The target is PRTRC system protein C, or possibly one domain of it. The site combines its N-terminal stretch, which is rich in leucine and offers backbone groups for hydrogen bonding, with two nearby strands and the acidic loop between them.

Target sequence: MLLATQLERIFIFIDNGQEIRLTDPEPKWSVEVVMNFYANTYPILTTSKVSAPKIKDDAVEYRFESVIGTKG

Starting minibinder, 89 residues: SPISPEEFEAQMSPEGKAVLARMRRDMLAVRDKYMKIKKISKKQRREAFREFRELRRDFFQELLDKGLIVPEEVAIVIRLMLSIVAPLQ

Computed backbone of the complex, before any changes:
């Protein structure tokens, strides 16, 4: 199909200066639950906030932004 | 029970309806441009759908930024616009 009939979620954050791009582990989970799920692997996400979604290509992009260390 | 795409549009705010009207107009213009081509090539079809995706991206971003829809409602807006792209799909 040349045009998607729904948009998937992707999740992005910066860890150690590198942009990490994550797929959706469970479409039924809220974005906050997804962030908490990935916090088990990426501890910076325990103190991150979800930014407003952006539409990129055929996806809804959520950025997890750290609230610690920006002026650290 | 789920509402139809048409019922969803009818329940939107005046601002939301205005954004959707503009989206429909712009998508129809893209469709009409490519429907004039007598034997559309595969390359031209891909270009038409690139234009549709760019319009969809920009209008959904506006709708989300203005709080006129939530992300869960993106699918129903896509359904509203399916008839426009169907002749080229």
């Amino acid at each position: 199909m040349l045009l998607a009939t729904q948009l998937e979620r992707i999740f992005i954050f910066i860890d150690n200066g590198q942009e990490i791009r994550l797929t959706d582990p469970e479409p039924k989970w809220s974005v906050e639950v997804v962030m908490n799920f990935y916090a088990n692997t990426y501890p910076i996400l325990t103190t991150s906030k979800v930014s407003a979604p952006k539409i990129k290509d055929d996806a809804v992009e959520y950025r997890f932004e750290s609230v610690i260390g920006t002026k650290g | 029970s789920p509402i139809s795409p048409e019922e969803f549009e009818a329940q939107m705010s005046p601002e939301g309806k205005a954004v959707l009207a503009r989206m429909r107009r712009d998508m129809l213009a893209v469709r009409d441009k490519y429907m004039k081509i007598k034997k559309i090539s595969k390359k031209q079809r891909r270009e038409a759908f690139r234009e549709f995706r760019e319009l969809r991206r920009d209008f959904f971003q506006e709708l989300l930024d203005k709080g006129l829809i939530v992300p869960e409602e993106v699918a129903i807006v896509i359904r509203l616009m399916l008839s426009i792209v169907a002749p080229l799909q």

All structures here were modeled, and every verdict on binding is a prediction drawn from those models, not a measurement.

The starting binder met the site mainly through helices 3 and 4. Each mutant was made from the best design so far, called the template, and compared with it. Residues belong to the binder unless marked as the target's.

Changing arginine 53 to threonine was computed to be unfavorable. From helix 3, Arg53 had hydrogen-bonded to the backbone of target Leu2 and rested against target Leu3. The mutant could not be placed reliably, but threonine was probably too short to do the same job.

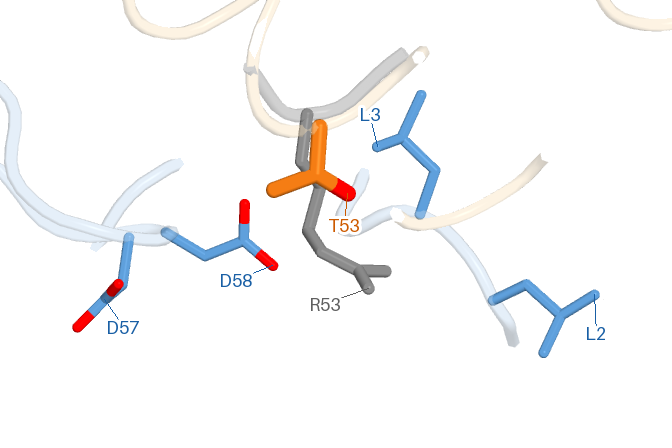
Arginine 53 to threonine, overlaid on the template's pose, with the old side chain in gray, the new one in orange and target Leu2, Leu3, Asp57 and Asp58 in blue. These views use one predicted model apiece and draw its polar contacts as dashes; the description keeps to bonds found in a majority of the models.

A mutant combining phenylalanine 49 to aspartate with isoleucine 78 to tryptophan underperformed in silico. Phe49 on helix 3 had covered target Leu2 and Leu3, while Ile78 on helix 4 lay against target Thr5 and Gln6. No dependable pose emerged. A charge beside the leucines or a bulky ring against the N-terminal stretch could each have been responsible.

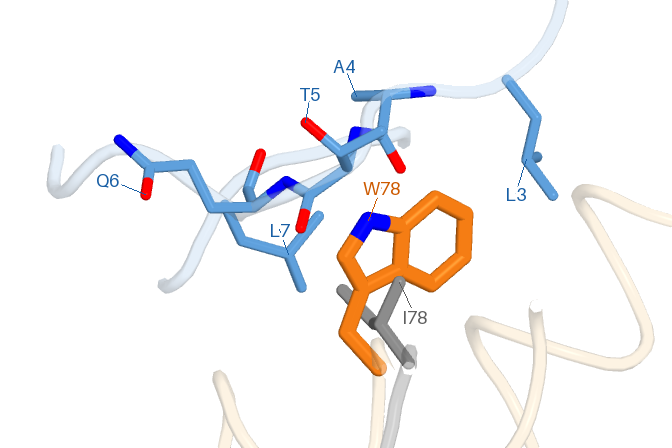
Isoleucine 78 to tryptophan, overlaid on the template's pose beside target Leu3 through Leu7.

Leucine 82 to tyrosine made essentially no difference to the calculation. Both side chains reached from helix 4 to target Thr5, suggesting room for a larger residue. Gln89 also gained a hydrogen bond to the backbone of target Leu3, without a net benefit, so the template kept leucine.

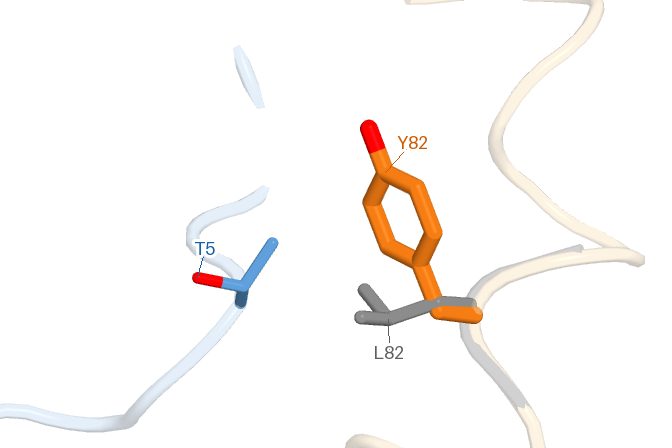
Leucine 82 to tyrosine near target Thr5, with the old binder overlaid on the new pose.

Phenylalanine 49 to valine plus proline 71 to glutamate came out about level in silico and was not kept. Phe49 had contacted target Leu2 and Leu3, and Pro71 on helix 4 had met target Pro53 and Tyr62. The mutant's placement was uncertain, so the contacts could not explain this tolerance.

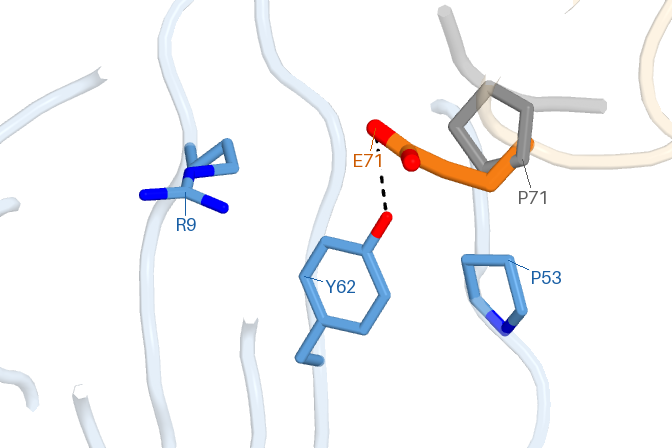
Proline 71 to glutamate, with target Arg9, Pro53 and Tyr62.

Arginine 56 to lysine together with phenylalanine 60 to tyrosine, both on helix 3, was disfavored by the calculation. Arg56 had leaned on target Leu3, hydrogen-bonded to the backbone of target Ala4 and formed a salt bridge with target Asp58. Phe60 had lain against target Ile55. Lysine has fewer hydrogen-bonding options than arginine, and tyrosine adds a hydroxyl to a nonpolar contact, but without a trustworthy pose either explanation was tentative.

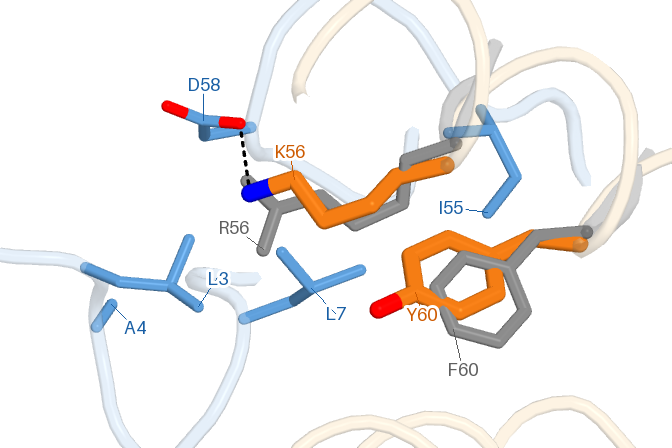
Arginine 56 to lysine and phenylalanine 60 to tyrosine, with target Leu3, Ala4, Leu7, Ile55 and Asp58.

Alanine 75 to asparagine outperformed the template in silico by a wide margin. Ala75 on helix 4 had made no steady contact, whereas Asn75 touched target Gln6 and hydrogen-bonded to the backbone of target Leu7. Arg53 also gained contact with target Asp57 and a salt bridge with target Asp58. A short amide suits exposed loop backbone, and it probably added an anchor at an unused position. This mutant became the template.

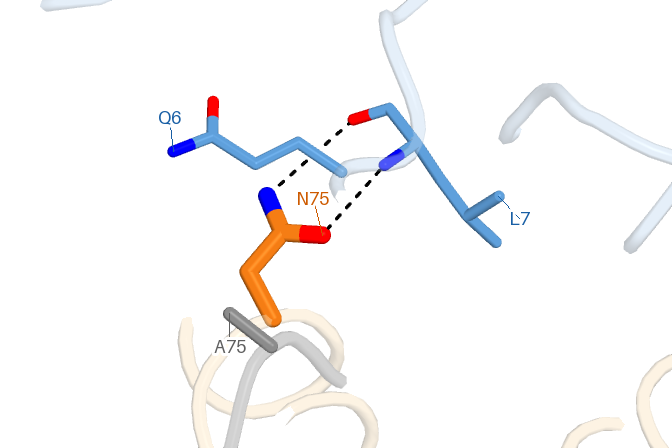
Alanine 75 to asparagine, with target Gln6 and Leu7.

Pairing arginine 53 to proline with arginine 57 to lysine was computed to be strongly unfavorable. Arg53 had linked the target's N-terminal leucines to its acidic loop, and Arg57 had rested on target Ile55. The mutant gave no reliable pose. Proline may have distorted helix 3 as well as removing those links, though its effect was not separated from the lysine's.

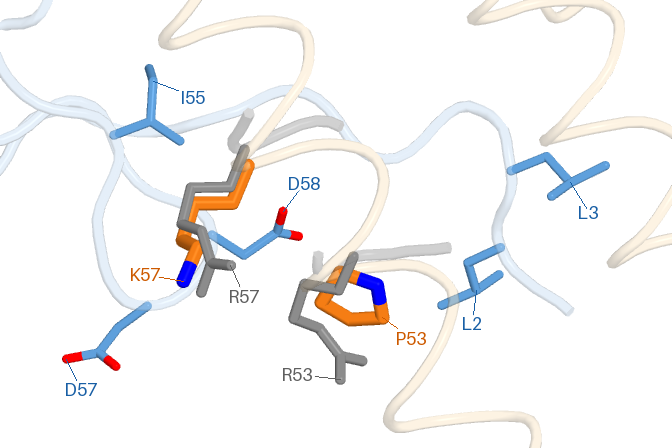
Arginine 53 to proline and arginine 57 to lysine, with target Leu2, Leu3, Ile55, Asp57 and Asp58.

Serine 83 to proline with valine 85 to isoleucine, both on helix 4, was computed to be roughly neutral. Position 83 had no steady target contact before or after, and Ile85 met target Leu3 as valine had. Arg53 shifted its packing from target Asp57 to Asp58, and Phe60 picked up target Leu7. Neither edit was carried forward.

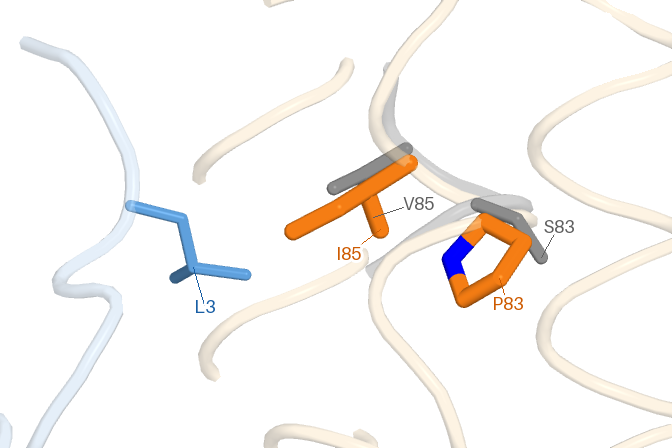
Valine 85 to isoleucine and serine 83 to proline, with target Leu3.

Proline 71 to lysine underperformed badly in silico. Proline had sat against target Pro53 and Tyr62, and the lysine mutant could not be positioned with confidence. Since the earlier mutant carrying glutamate here had held level, the trouble may have been lysine's length or positive charge more than the loss of proline.

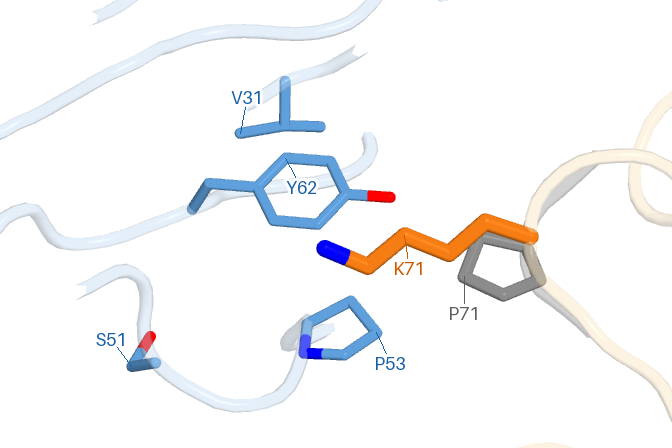
Proline 71 to lysine, overlaid on the template's pose near target Val31, Ser51, Pro53 and Tyr62.

Arginine 56 to lysine, this time with leucine 82 to lysine, was heavily disfavored by the calculation. Lys56 kept the salt bridge with target Asp58 but lost arginine's contacts with target Leu3 and Ala4, while position 82 moved from target Thr5 to Ala4. The pose shifted: Ile78 gained target Ala4, but Arg45 left target Leu2, Phe49 left target Leu3, and Arg53 lost its backbone hydrogen bond. Charge alone seemed insufficient at position 56, although Lys82 may have shared the blame.

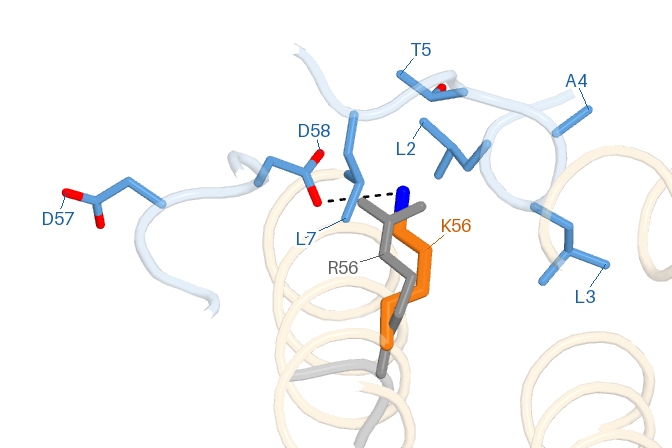
Arginine 56 to lysine, with target Leu2 through Thr5, Leu7, Asp57 and Asp58.

Proline 71 to alanine with isoleucine 78 to valine was favored by the calculation and became the template. Ala71 kept target Pro53 but lost target Tyr62, and Val78 kept target Thr5 but lost target Gln6 and Leu7. Elsewhere, Phe52, Arg53 and Phe60 gained packing against target Leu3, Asp58 and Leu7, respectively, while Gln61 lost its hydrogen bond to target Pro53. Smaller side chains on helix 4 may have let helix 3 settle better, but neither edit could be credited alone.

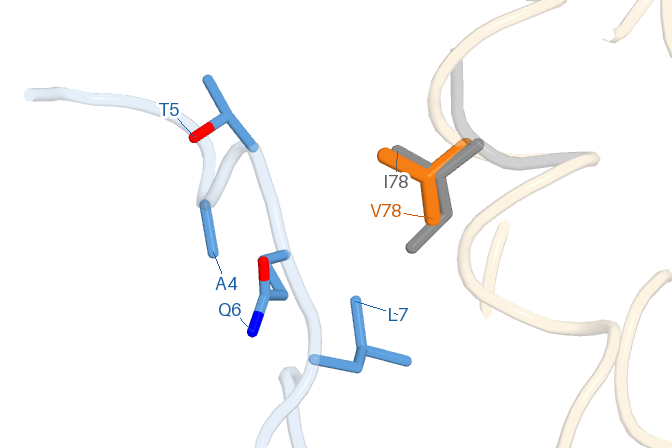
Isoleucine 78 to valine, with target Ala4, Thr5, Gln6 and Leu7.

The mutant carrying arginine 53 to tyrosine and leucine 82 to asparagine underperformed in silico. Tyr53 hydrogen-bonded to the backbone of target Leu2 and Ala4 and touched target Leu3, Asp57 and Asp58, but could not replace arginine's salt bridge. Arg56 lost its own bridge to target Asp58, Phe60 lost target Leu7, and Asn82 only grazed target Thr5. The new hydrogen bonds apparently did not repay those losses.

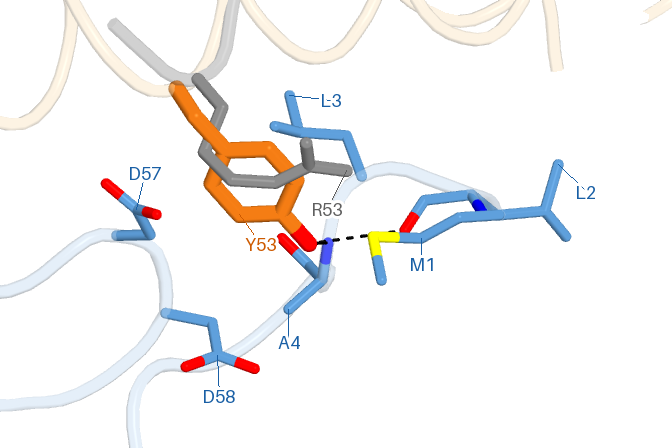
Arginine 53 to tyrosine, with target Met1 through Ala4, Asp57 and Asp58.

Arginine 56 to valine was computed to be highly unfavorable. Arginine had engaged target Leu3, Ala4 and Asp58 at once. No credible pose was found for the mutant, but a short nonpolar side chain can supply neither the hydrogen bond nor the salt bridge, which likely explained the drop.

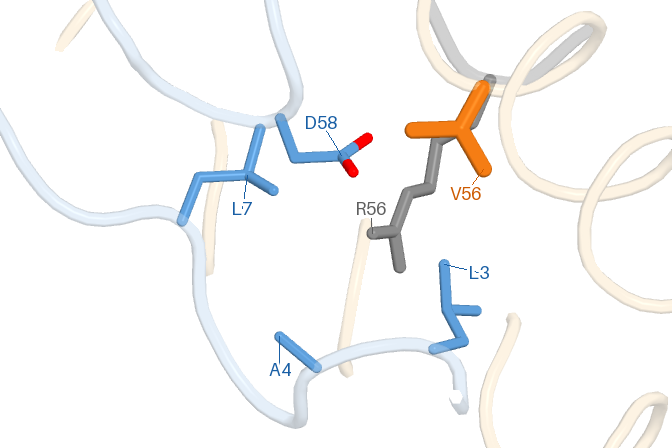
Arginine 56 to valine, with target Leu3, Ala4, Leu7 and Asp58.

Phenylalanine 60 to leucine outperformed the template in silico and was carried forward. Leu60 stayed on target Ile55 and gave up target Leu7, which Val78 now reached, while Leu82 gained target Leu3. Phe52 lost target Leu3, and Arg53 lost its packing and salt bridge with target Asp58, so that bridge appeared dispensable. A smaller hydrophobic residue perhaps allowed helix 4 a closer fit.

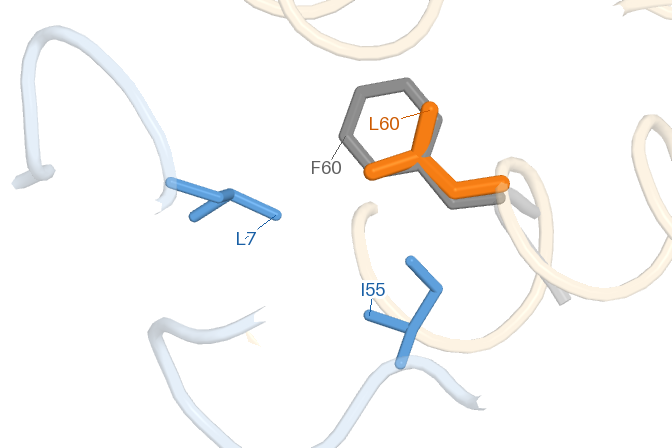
Phenylalanine 60 to leucine, with target Leu7 and Ile55.

Glutamine 61 to phenylalanine was sharply disfavored by the calculation. From helix 3, Gln61 had lain along target Lys54 and hydrogen-bonded to the backbone of target Ile55. Phe61 made no lasting contact, and both Leu64 and Ala71 lost target Pro53. The amide had probably pinned this end of the binder to the strand, which a phenyl ring could not do.

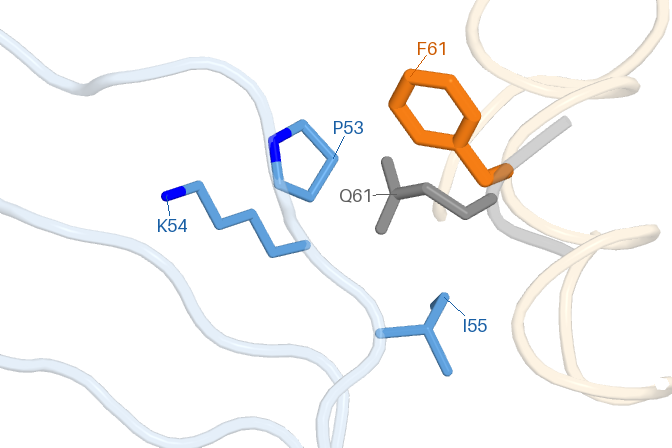
Glutamine 61 to phenylalanine, with target Pro53, Lys54 and Ile55.

Leucine 60 to alanine with valine 85 to alanine greatly underperformed in silico. The original side chains had packed against target Ile55 and Leu3, respectively, and the alanines scarcely reached them. Trimming both probably left too little hydrophobic contact, though the share of each edit was unknown.

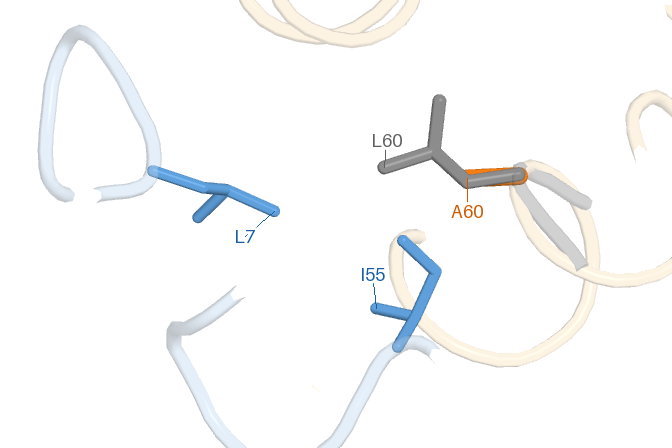
Leucine 60 to alanine, with target Leu7 and Ile55.

The best design overall carried alanine 75 to asparagine, proline 71 to alanine, isoleucine 78 to valine and phenylalanine 60 to leucine. It far outperformed the start in silico, and its interface was predicted with confidence.

Final sequence: SPISPEEFEAQMSPEGKAVLARMRRDMLAVRDKYMKIKKISKKQRREAFREFRELRRDFLQELLDKGLIVAEEVNIVVRLMLSIVAPLQ

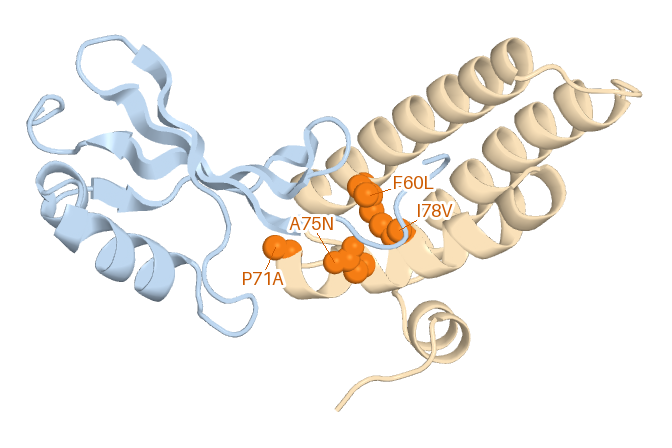
The final complex, with the target in pale blue, the binder in pale orange and the side chains that differ from the start as orange spheres.

For this target, the predictions favored amides that reach the target's backbone: Asn75 at target Leu7 and Gln61 at target Ile55. They also favored arginine at positions 53 and 56. In the final model, Arg53 hydrogen-bonded to the backbone of target Leu2, while Arg56 touched target Leu3 and Leu7, hydrogen-bonded to the backbone of target Asp57 and paired with target Asp58.

Around those anchors, the preferred packing was hydrophobic and mostly moderate in size. Leu60 and Leu64 covered target Ile55, Val74 and Val78 met target Leu7, and Phe49, Leu82 and Val85 surrounded target Leu3. The small Ala71, favored together with Val78, sat at target Pro53. The predictions argued against shortening either arginine, putting lysine at 71 or replacing the amide at 61 with phenylalanine. Less certainly, because those edits came in pairs, they also argued against aspartate at 49, tryptophan at 78, lysine or asparagine at 82, and cutting 60 and 85 back to alanine.